Minibinder design against the Tat pathway signal sequence domain protein of Phaeobacter italicus

Target sequence: MRNSWNILILSLITLAPDLGAAEQKDTGLSIELNSVETIETSCRISFLAENTHSADIGQVVFETVLLDNDQHVDRLMLFDFADLPTGRPRVRQFVLPDLNCAHLGAVLINGAETCLGSDETVLPNQMCTGGLSLTSRTDVELLG

Starting binder sequence: MRYLNNERLREAFRGYFERIKEKIREDFPDDPEGQEFLELIERIEDGDFSPETRELIRRLYAKSVSDPEYADKFQPAGQVARFFAKALDEE

Predicted structure:
């Protein structure tokens, strides 16, 4: 017969609240490199972005470095993600000329050239670059 | 920059800078503005971030923002200048 003491301990463990992780919110921009698609001689990159701040972003333009599969710079790019209203996912797509997506190894977010509120005031740059949650559903890495 | 130290930065940019320099030499061989952009790239490749180079970086960035003809003609100049101006400020 199992000790009833051990059963009670197991029951208490399974009832213990784990709300800390569930209640902990990331404050920042969540960006997923959602897909890449080679179209003739170009690479189309699609991002899924969500602003988890409590305030809207009226425009964010990311300064990025595109790296090939050897981690060499393919090109520097500005990606205008436009507006990111709080809590509303947005898809942003960019077509990169003269690039086969198979040769793209990574996209590095190096900073934000532009970070504006919905009223076009300049926001602290940290609002667009701080606490970035970066993921990728593709073989291309998203870094920053 | 976490991925690019000075040695890795030079290696990572080598092909990109060579492509830019070849295009300028091919399309604008006698253009003083083209020579100025070549000079910036060469200074960056040599690790020359003296006050003179920093002033050149700032001036070419400002020109790329304020002069549409220059920006169209030397399309990567503004992006290169901005990238390295920011990298220097973070050191």
């Amino acid at each position: 017969m199992r000790n009833s003491w051990n059963i009670l301990i197991l029951s208490l463990i399974t009832l213990a609240p784990d709300l800390g992780a569930a209640e902990q919110k990331d404050t920042g921009l969540s960006i997923e490199l959602n897909s890449v698609e080679t179209i003739e001689t170009s690479c189309r990159i699609s991002f899924l972005a969500e602003n988890t701040h409590s305030a809207d972003i009226g425009q964010v333009v990311f300064e990025t470095v595109l790296l090939d599969n050897d981690q060499h710079v393919d090109r520097l790019m500005l990606f205008d993600f436009a507006d990111l209203p709080t809590g509303r996912p947005r898809v942003r797509q960019f077509v990169l000329p003269d690039l086969n997506c198979a040769h793209l190894g990574a996209v590095l977010i190096n900073g934000a050239e532009t970070c504006l509120g919905s009223d076009e005031t300049v926001l602290p740059n940290q609002m667009c670059t701080g606490g970035l949650s970066l993921t990728s559903r593709t073989d291309v890495e998203l870094l920053g | 920059m976490r991925y690019l130290n000075n040695e890795r930065l030079r290696e990572a940019f080598r092909g990109y800078f060579e492509r830019i320099k070849e295009k300028i030499r091919e399309d604008f061989p006698d253009d003083p503005e083209g020579q100025e952009f070549l000079e910036l790239i060469e200074r960056i490749e040599d690790g020359d971030f003296s006050p003179e180079t920093r002033e050149l970086i700032r001036r070419l960035y400002a020109k790329s923002v304020s002069d549409p003809e220059y920006a169209d003609k030397f399309q990567p100049a503004g992006q290169v200048a901005r990238f390295f101006a920011k990298a220097l400020d973070e050191e």

All structures here are predicted, and every binding outcome is computed from their interfaces rather than measured.

Trial 1. The starting design, the first baseline, receives E11S, Y16N and K86H. Binder Glu11 grazes target His72, Tyr16 lies against target Val73, Arg75 and Leu76, and Lys86 bonds to target Glu63 and the Asn110 backbone. With these substitutions, affinity will probably fall sharply. No reliable binding pose emerges, plausibly for want of the tyrosine ring, though the effects cannot be separated.

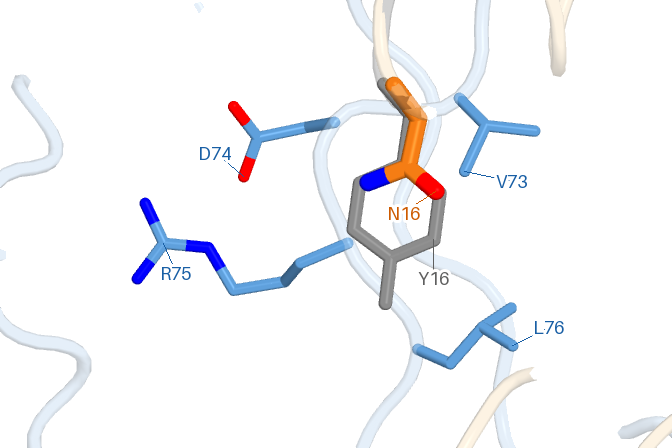
Y16N overlaid on the baseline pose by target Val73 to Leu76, with the old side chain gray, the new one orange and the target blue. Each close-up shows one of several predicted models, with close polar atoms joined by dashes; a bond that most other predictions lack is treated as absent in the text.

Trial 2. M1W, A12Q, R19Y and Q79T come together. Binder Met1 skims target Asn110, Ala12 and Arg19 hydrogen-bond to the backbones of target Val73 and Asp74 respectively, and Gln79 rests on target Leu76. This sequence is predicted to bind far more loosely. It cannot be placed with confidence, perhaps because helix 1 loses its hold on the target backbone.

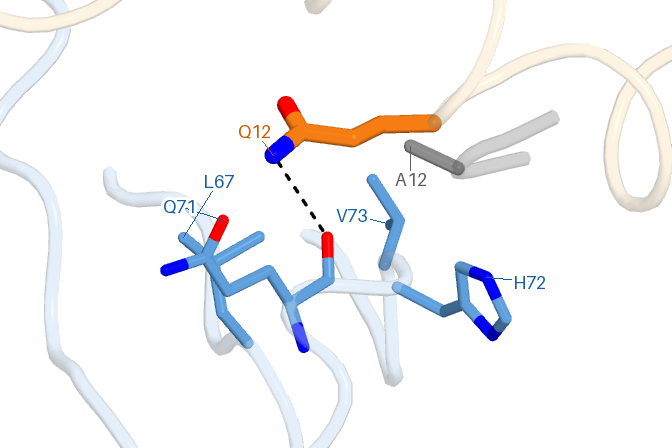
A12Q beside target Leu67, Gln71, His72 and Val73.

Trial 3. Of R58Y, V65A and K86R, only the last replaces a steady contact, the lysine that reaches target Glu63 and Asn110. The binder likely ranks above the baseline, and all three substitutions are carried forward. Arg86 forms salt bridges with target Glu63 and Glu113, touches Gly111 and hydrogen-bonds to the Ala112 backbone. Its broad guanidinium group may explain the gain, although the two helix 3 changes could help indirectly.

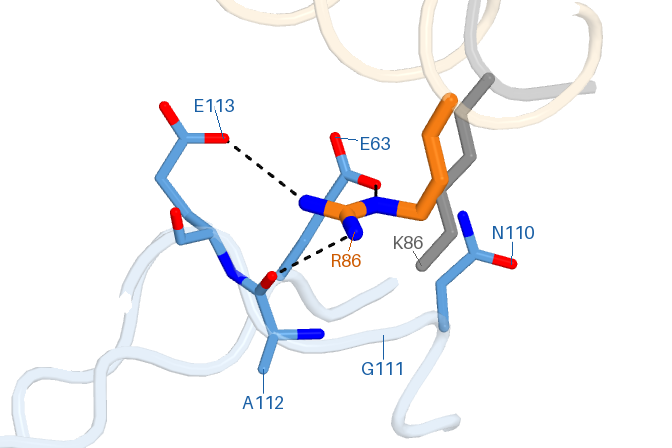
K86R beside target Glu63 and Asn110 to Glu113.

Trial 4. The substitutions are A12P, Y61H, R82E and F83D. Binder Ala12 pairs backbone to backbone with target Val73, Tyr61 and Arg82 bond to target Glu113, and Phe83 covers target Glu63, Val65, Leu76 and Asn110. Affinity is expected to drop steeply. No dependable pose remains, possibly because proline lacks a backbone hydrogen-bond donor and two new carboxylates face an acidic patch.

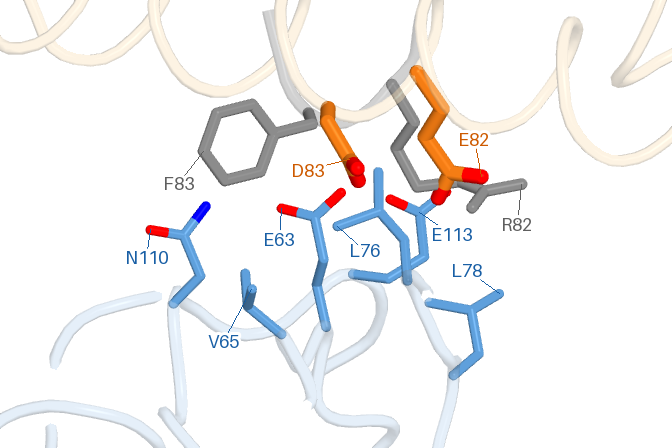
F83D and R82E overlaid on the baseline pose by target Glu63, Val65, Leu76 and Glu113.

Trial 5. A12L, F13V and Q79K alter three binder residues that between them contact target Val73 and Leu76. The modelled sequence binds much more loosely. Its placement is uncertain, and a poorer fit around these hydrophobic residues is one possible cause.

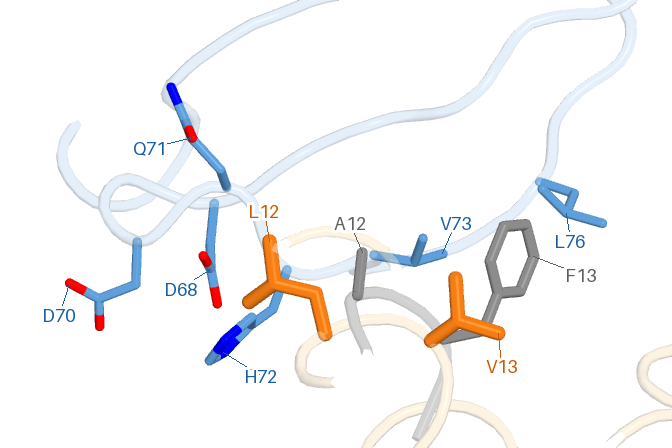
A12L and F13V overlaid on the baseline pose near target His72, Val73 and Leu76.

Trial 6. E11S, Y16S, Q79L and R82E replace binder residues that meet, respectively, target His72 (faintly), the Val73 to Leu76 stretch, Leu76, and Glu63, Leu78 and Glu113. The binder likely ranks far below the baseline. No convincing complex forms, and the missing ring and reversed charge are both suspects.

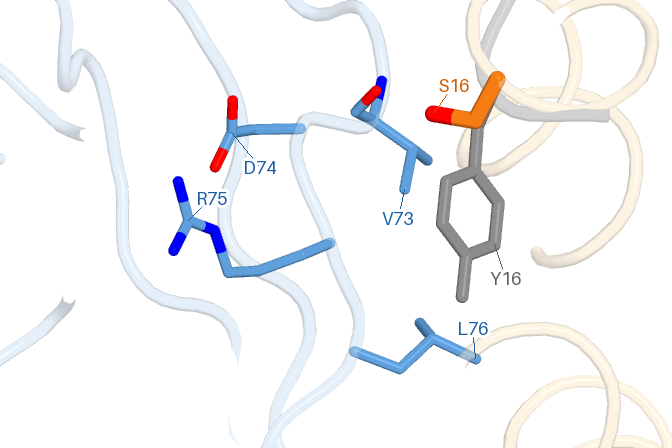
Y16S overlaid on the baseline pose by target Val73 to Leu76.

Trial 7. N5D, E42D, A87E and E90Q change binder residues with no lasting target contact. Affinity will probably increase, and this becomes the baseline. The new side chains make no steady contact either, but binder Arg2 gains a hydrogen bond to target Asn110, while Tyr16 and Tyr61 settle against target Asp74 and Glu113 respectively. The benefit seems indirect and cannot be assigned to one substitution.

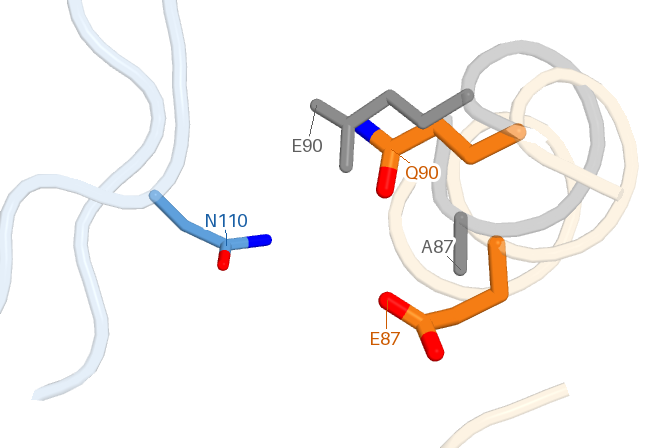
E90Q and A87E near target Asn110.

Trial 8. Y3F and D5E alter binder loop residues without stable contacts, and R86K replaces the arginine bridging target Glu63 and Glu113. The sequence is predicted to bind more loosely. Lys86 reaches only Glu113, and binder Phe83 loses its backbone hydrogen bond to target Glu63. As in trial 3, arginine appears to suit this acidic patch better.

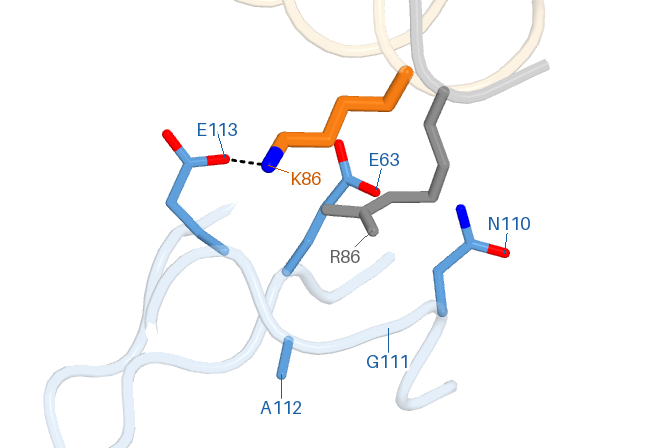
R86K beside target Glu63 and Asn110 to Glu113.

Trial 9. Q79K alone replaces the glutamine lying on target Leu76. With it, the binder likely ranks far below the baseline. No trustworthy pose results, suggesting that this spot tolerates a long, positive side chain poorly.

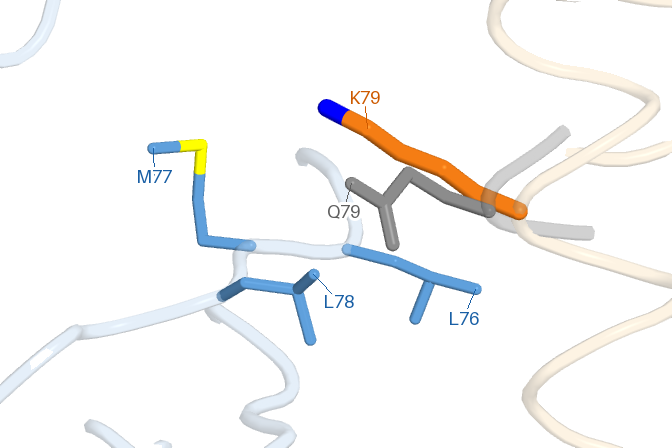
Q79K beside target Leu76, Met77 and Leu78.

Trial 10. The substitutions are E11L, F13W, Y61V and Q79E. Binder Glu11 brushes target His72, Phe13 sits on target Val73 and Leu76, Tyr61 hydrogen-bonds to target Glu113, and Gln79 meets target Leu76. Affinity will probably decrease greatly. Trp13 and Glu79 keep their partners, but Leu11 and Val61 hold none, and the bond from binder Arg2 to target Asn110 disappears. The lost hydrogen bonds may matter, as may tryptophan's bulk.

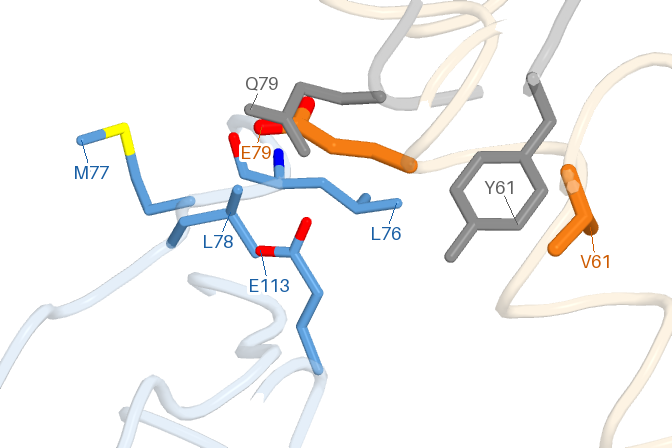
Q79E and Y61V beside target Leu76 to Leu78 and Glu113.

Trial 11. F13V alone shrinks the side chain covering target Val73 and Leu76. Computed binding is far looser, with no settled pose. Valine is still hydrophobic, so the position probably needs the reach and surface of the phenyl ring.

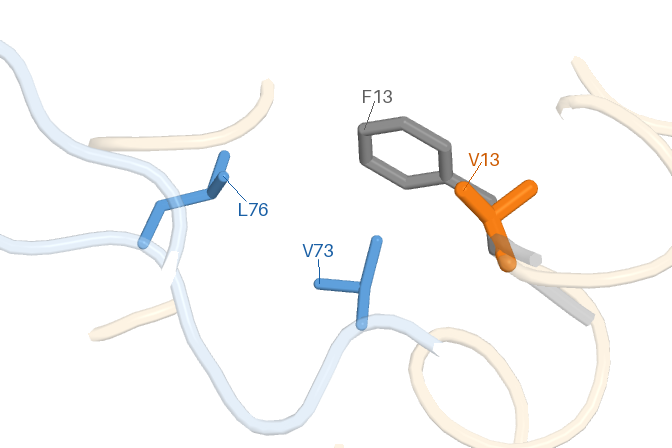
F13V overlaid on the baseline pose by target Val73 and Leu76.

Trial 12. A12F enlarges the residue whose backbone bonds to that of target Val73. The binder likely ranks far beneath the baseline and has no well-defined pose. Bulk probably keeps the two backbones apart, which also fits the trials containing glutamine or leucine here.

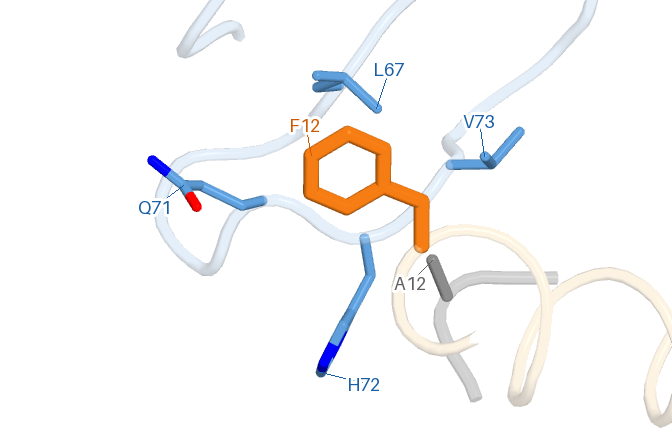
A12F beside target Leu67, Gln71, His72 and Val73.

Trial 13. R2L, A12L, Y16Q and Y61S replace binder residues that hydrogen-bond to target Asn110, Val73, Leu76 and Glu113 respectively. A large loss of affinity is expected. The complex is no longer reliably predicted, presumably because several anchors are disturbed at once.

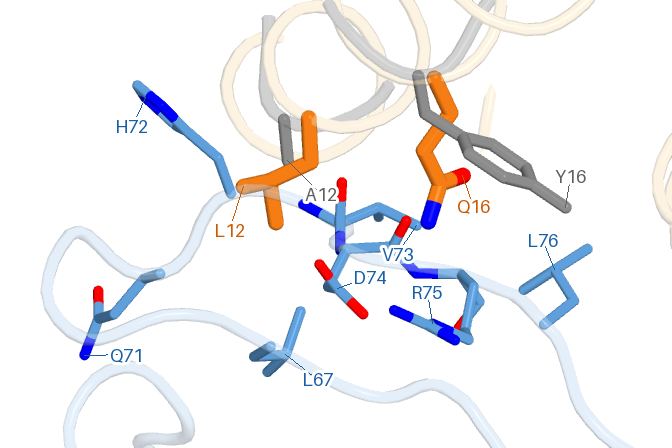
Y16Q and A12L overlaid on the baseline pose by target Leu67 and Gln71 to Leu76.

Trial 14. Y16H, R82S and F83R come together. Binder Tyr16 spans target Val73 to Leu76, Arg82 touches target Glu63, Leu78 and Glu113, and Phe83 covers a patch including target Val65 and Leu76. The sequence is predicted to bind much more loosely. It finds no clear pose, perhaps because more polar groups replace two rings on a partly hydrophobic surface.

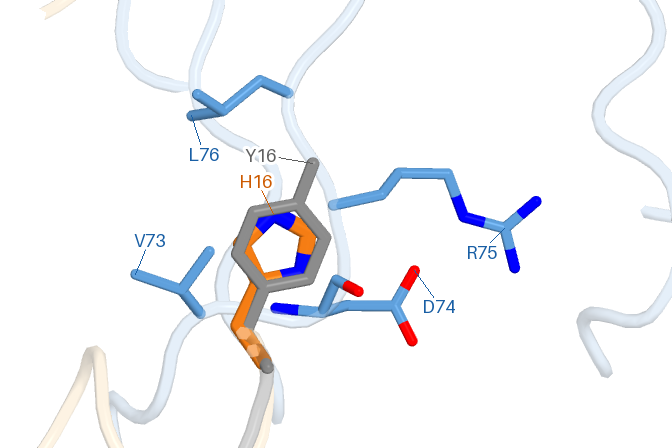
Y16H overlaid on the baseline pose by target Val73 to Leu76.

Trial 15. Q79D alone replaces the glutamine against target Leu76. The binder likely ranks above the baseline, and the substitution is kept. Asp79 still touches Leu76, binder Glu87 gains a hydrogen bond to target Asn110, and Arg86 now lies against target Glu113, while binder Tyr61, Arg82 and Phe83 each give up a contact. A short, acidic side chain may seat helix 5 better than glutamine or lysine does, though the contacts do not show why.

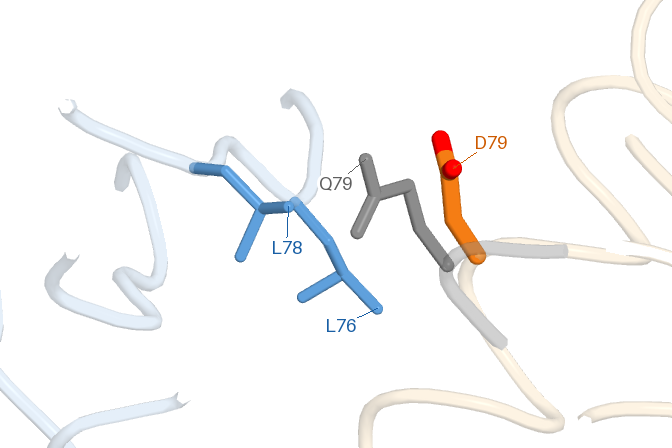
Q79D beside target Leu76 and Leu78.

Trial 16. The substitutions are V80A, R86K and E87D. Binder Val80 grazes target Leu76, Arg86 holds both the side chain and backbone of target Glu113, and Glu87 bonds to target Asn110. Affinity will probably decrease. Lys86 keeps the salt bridge and Asp87 the hydrogen bond, but the bond to the Glu113 backbone goes, and binder Tyr16 leaves target Asp74 and Arg75. These losses seem to outweigh a new bond from binder Arg2 to the target Ile109 backbone.

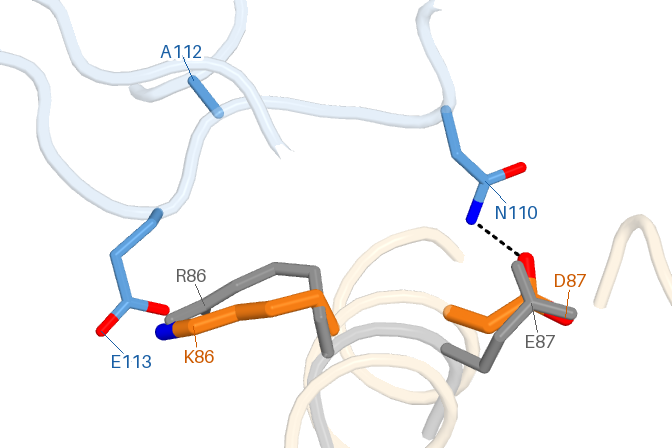
R86K and E87D beside target Asn110, Ala112 and Glu113.

Trial 17. R2F, R82H, F83H and Q90L come together. Binder Arg2 bonds to target Asn110, Arg82 forms a salt bridge with target Glu63, Phe83 covers target Glu63, Val65, Leu76 and Asn110, and Gln90 skims target Asn110 and Gly111. Modelled binding is far looser. His82 and His83 hydrogen-bond to target Glu113 and Glu63 respectively, and binder Arg86 takes over the Glu63 salt bridge. However, His83 misses target Val65 and Asn110, Phe2 and Leu90 have no steady partner, and binder Tyr61 loses its hydrogen bond. The new polar contacts apparently fail to compensate.

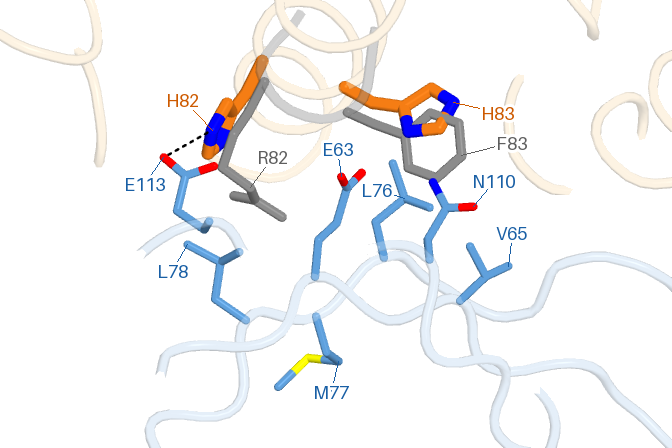
F83H and R82H beside target Glu63, Val65, Leu76, Leu78, Asn110 and Glu113.

Trial 18. E87T alone replaces the glutamate bonded to target Asn110. With it, the binder likely ranks below the baseline. Thr87 scarcely reaches Asn110, the pose shifts, and binder Arg2 also loses its bond to that residue. Threonine probably lacks the reach or charge of the carboxylates that sustain this contact.

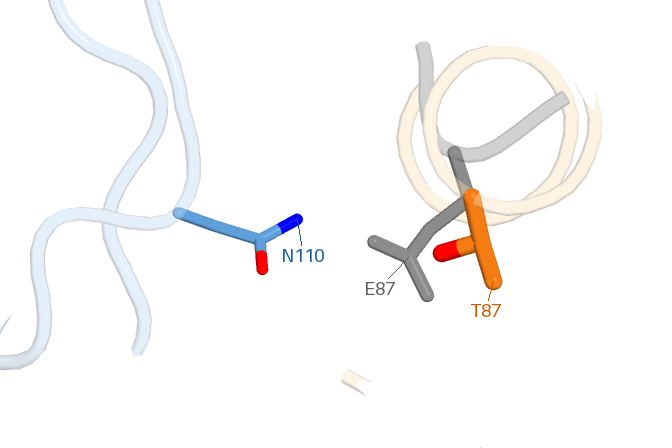
E87T beside target Asn110.

The best design is that of trial 15, which carries N5D, E42D, R58Y, V65A, Q79D, K86R, A87E and E90Q. It has a confidently modelled interface and is predicted to bind far better than the start.

Final binder sequence: MRYLDNERLREAFRGYFERIKEKIREDFPDDPEGQEFLELIDRIEDGDFSPETRELIYRLYAKSASDPEYADKFQPAGDVARFFARELDQE

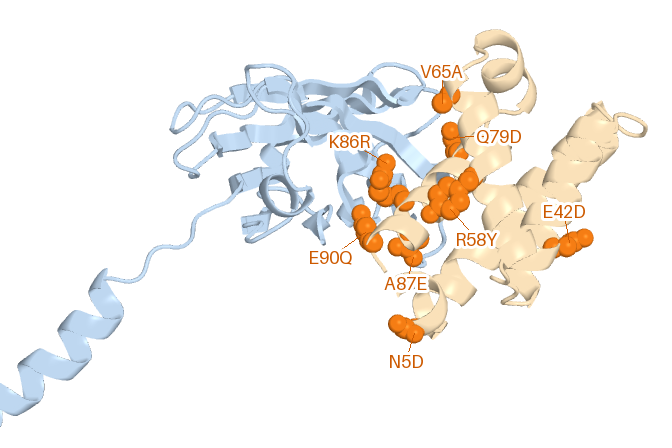
The final complex, with the target pale blue, the binder pale orange and side chains that differ from the start as orange spheres.

The predictions favor a binder that covers target Val65, Val73 and Leu76 with aromatic rings and surrounds them with polar contacts. On binder helix 1, this means a small Ala12 for the backbone pairing with target Val73, rings at Phe13 and Tyr16, and Arg19 reaching the target backbone. On helix 5, it means a short, acidic Asp79, a hydrophobic Phe83, and Arg82 and Arg86 facing target Glu63 and Glu113. Binder Glu87 and Arg2 hold target Asn110, and binder Tyr61 bonds to target Glu113.

Single substitutions in the binder argue against bulk at position 12, a small side chain at 13, lysine at 79 and threonine at 87. Less directly, the combined substitutions disfavor replacing Tyr16, Tyr61 or Phe83, removing the positive charge at 82, and exchanging Arg86 for lysine.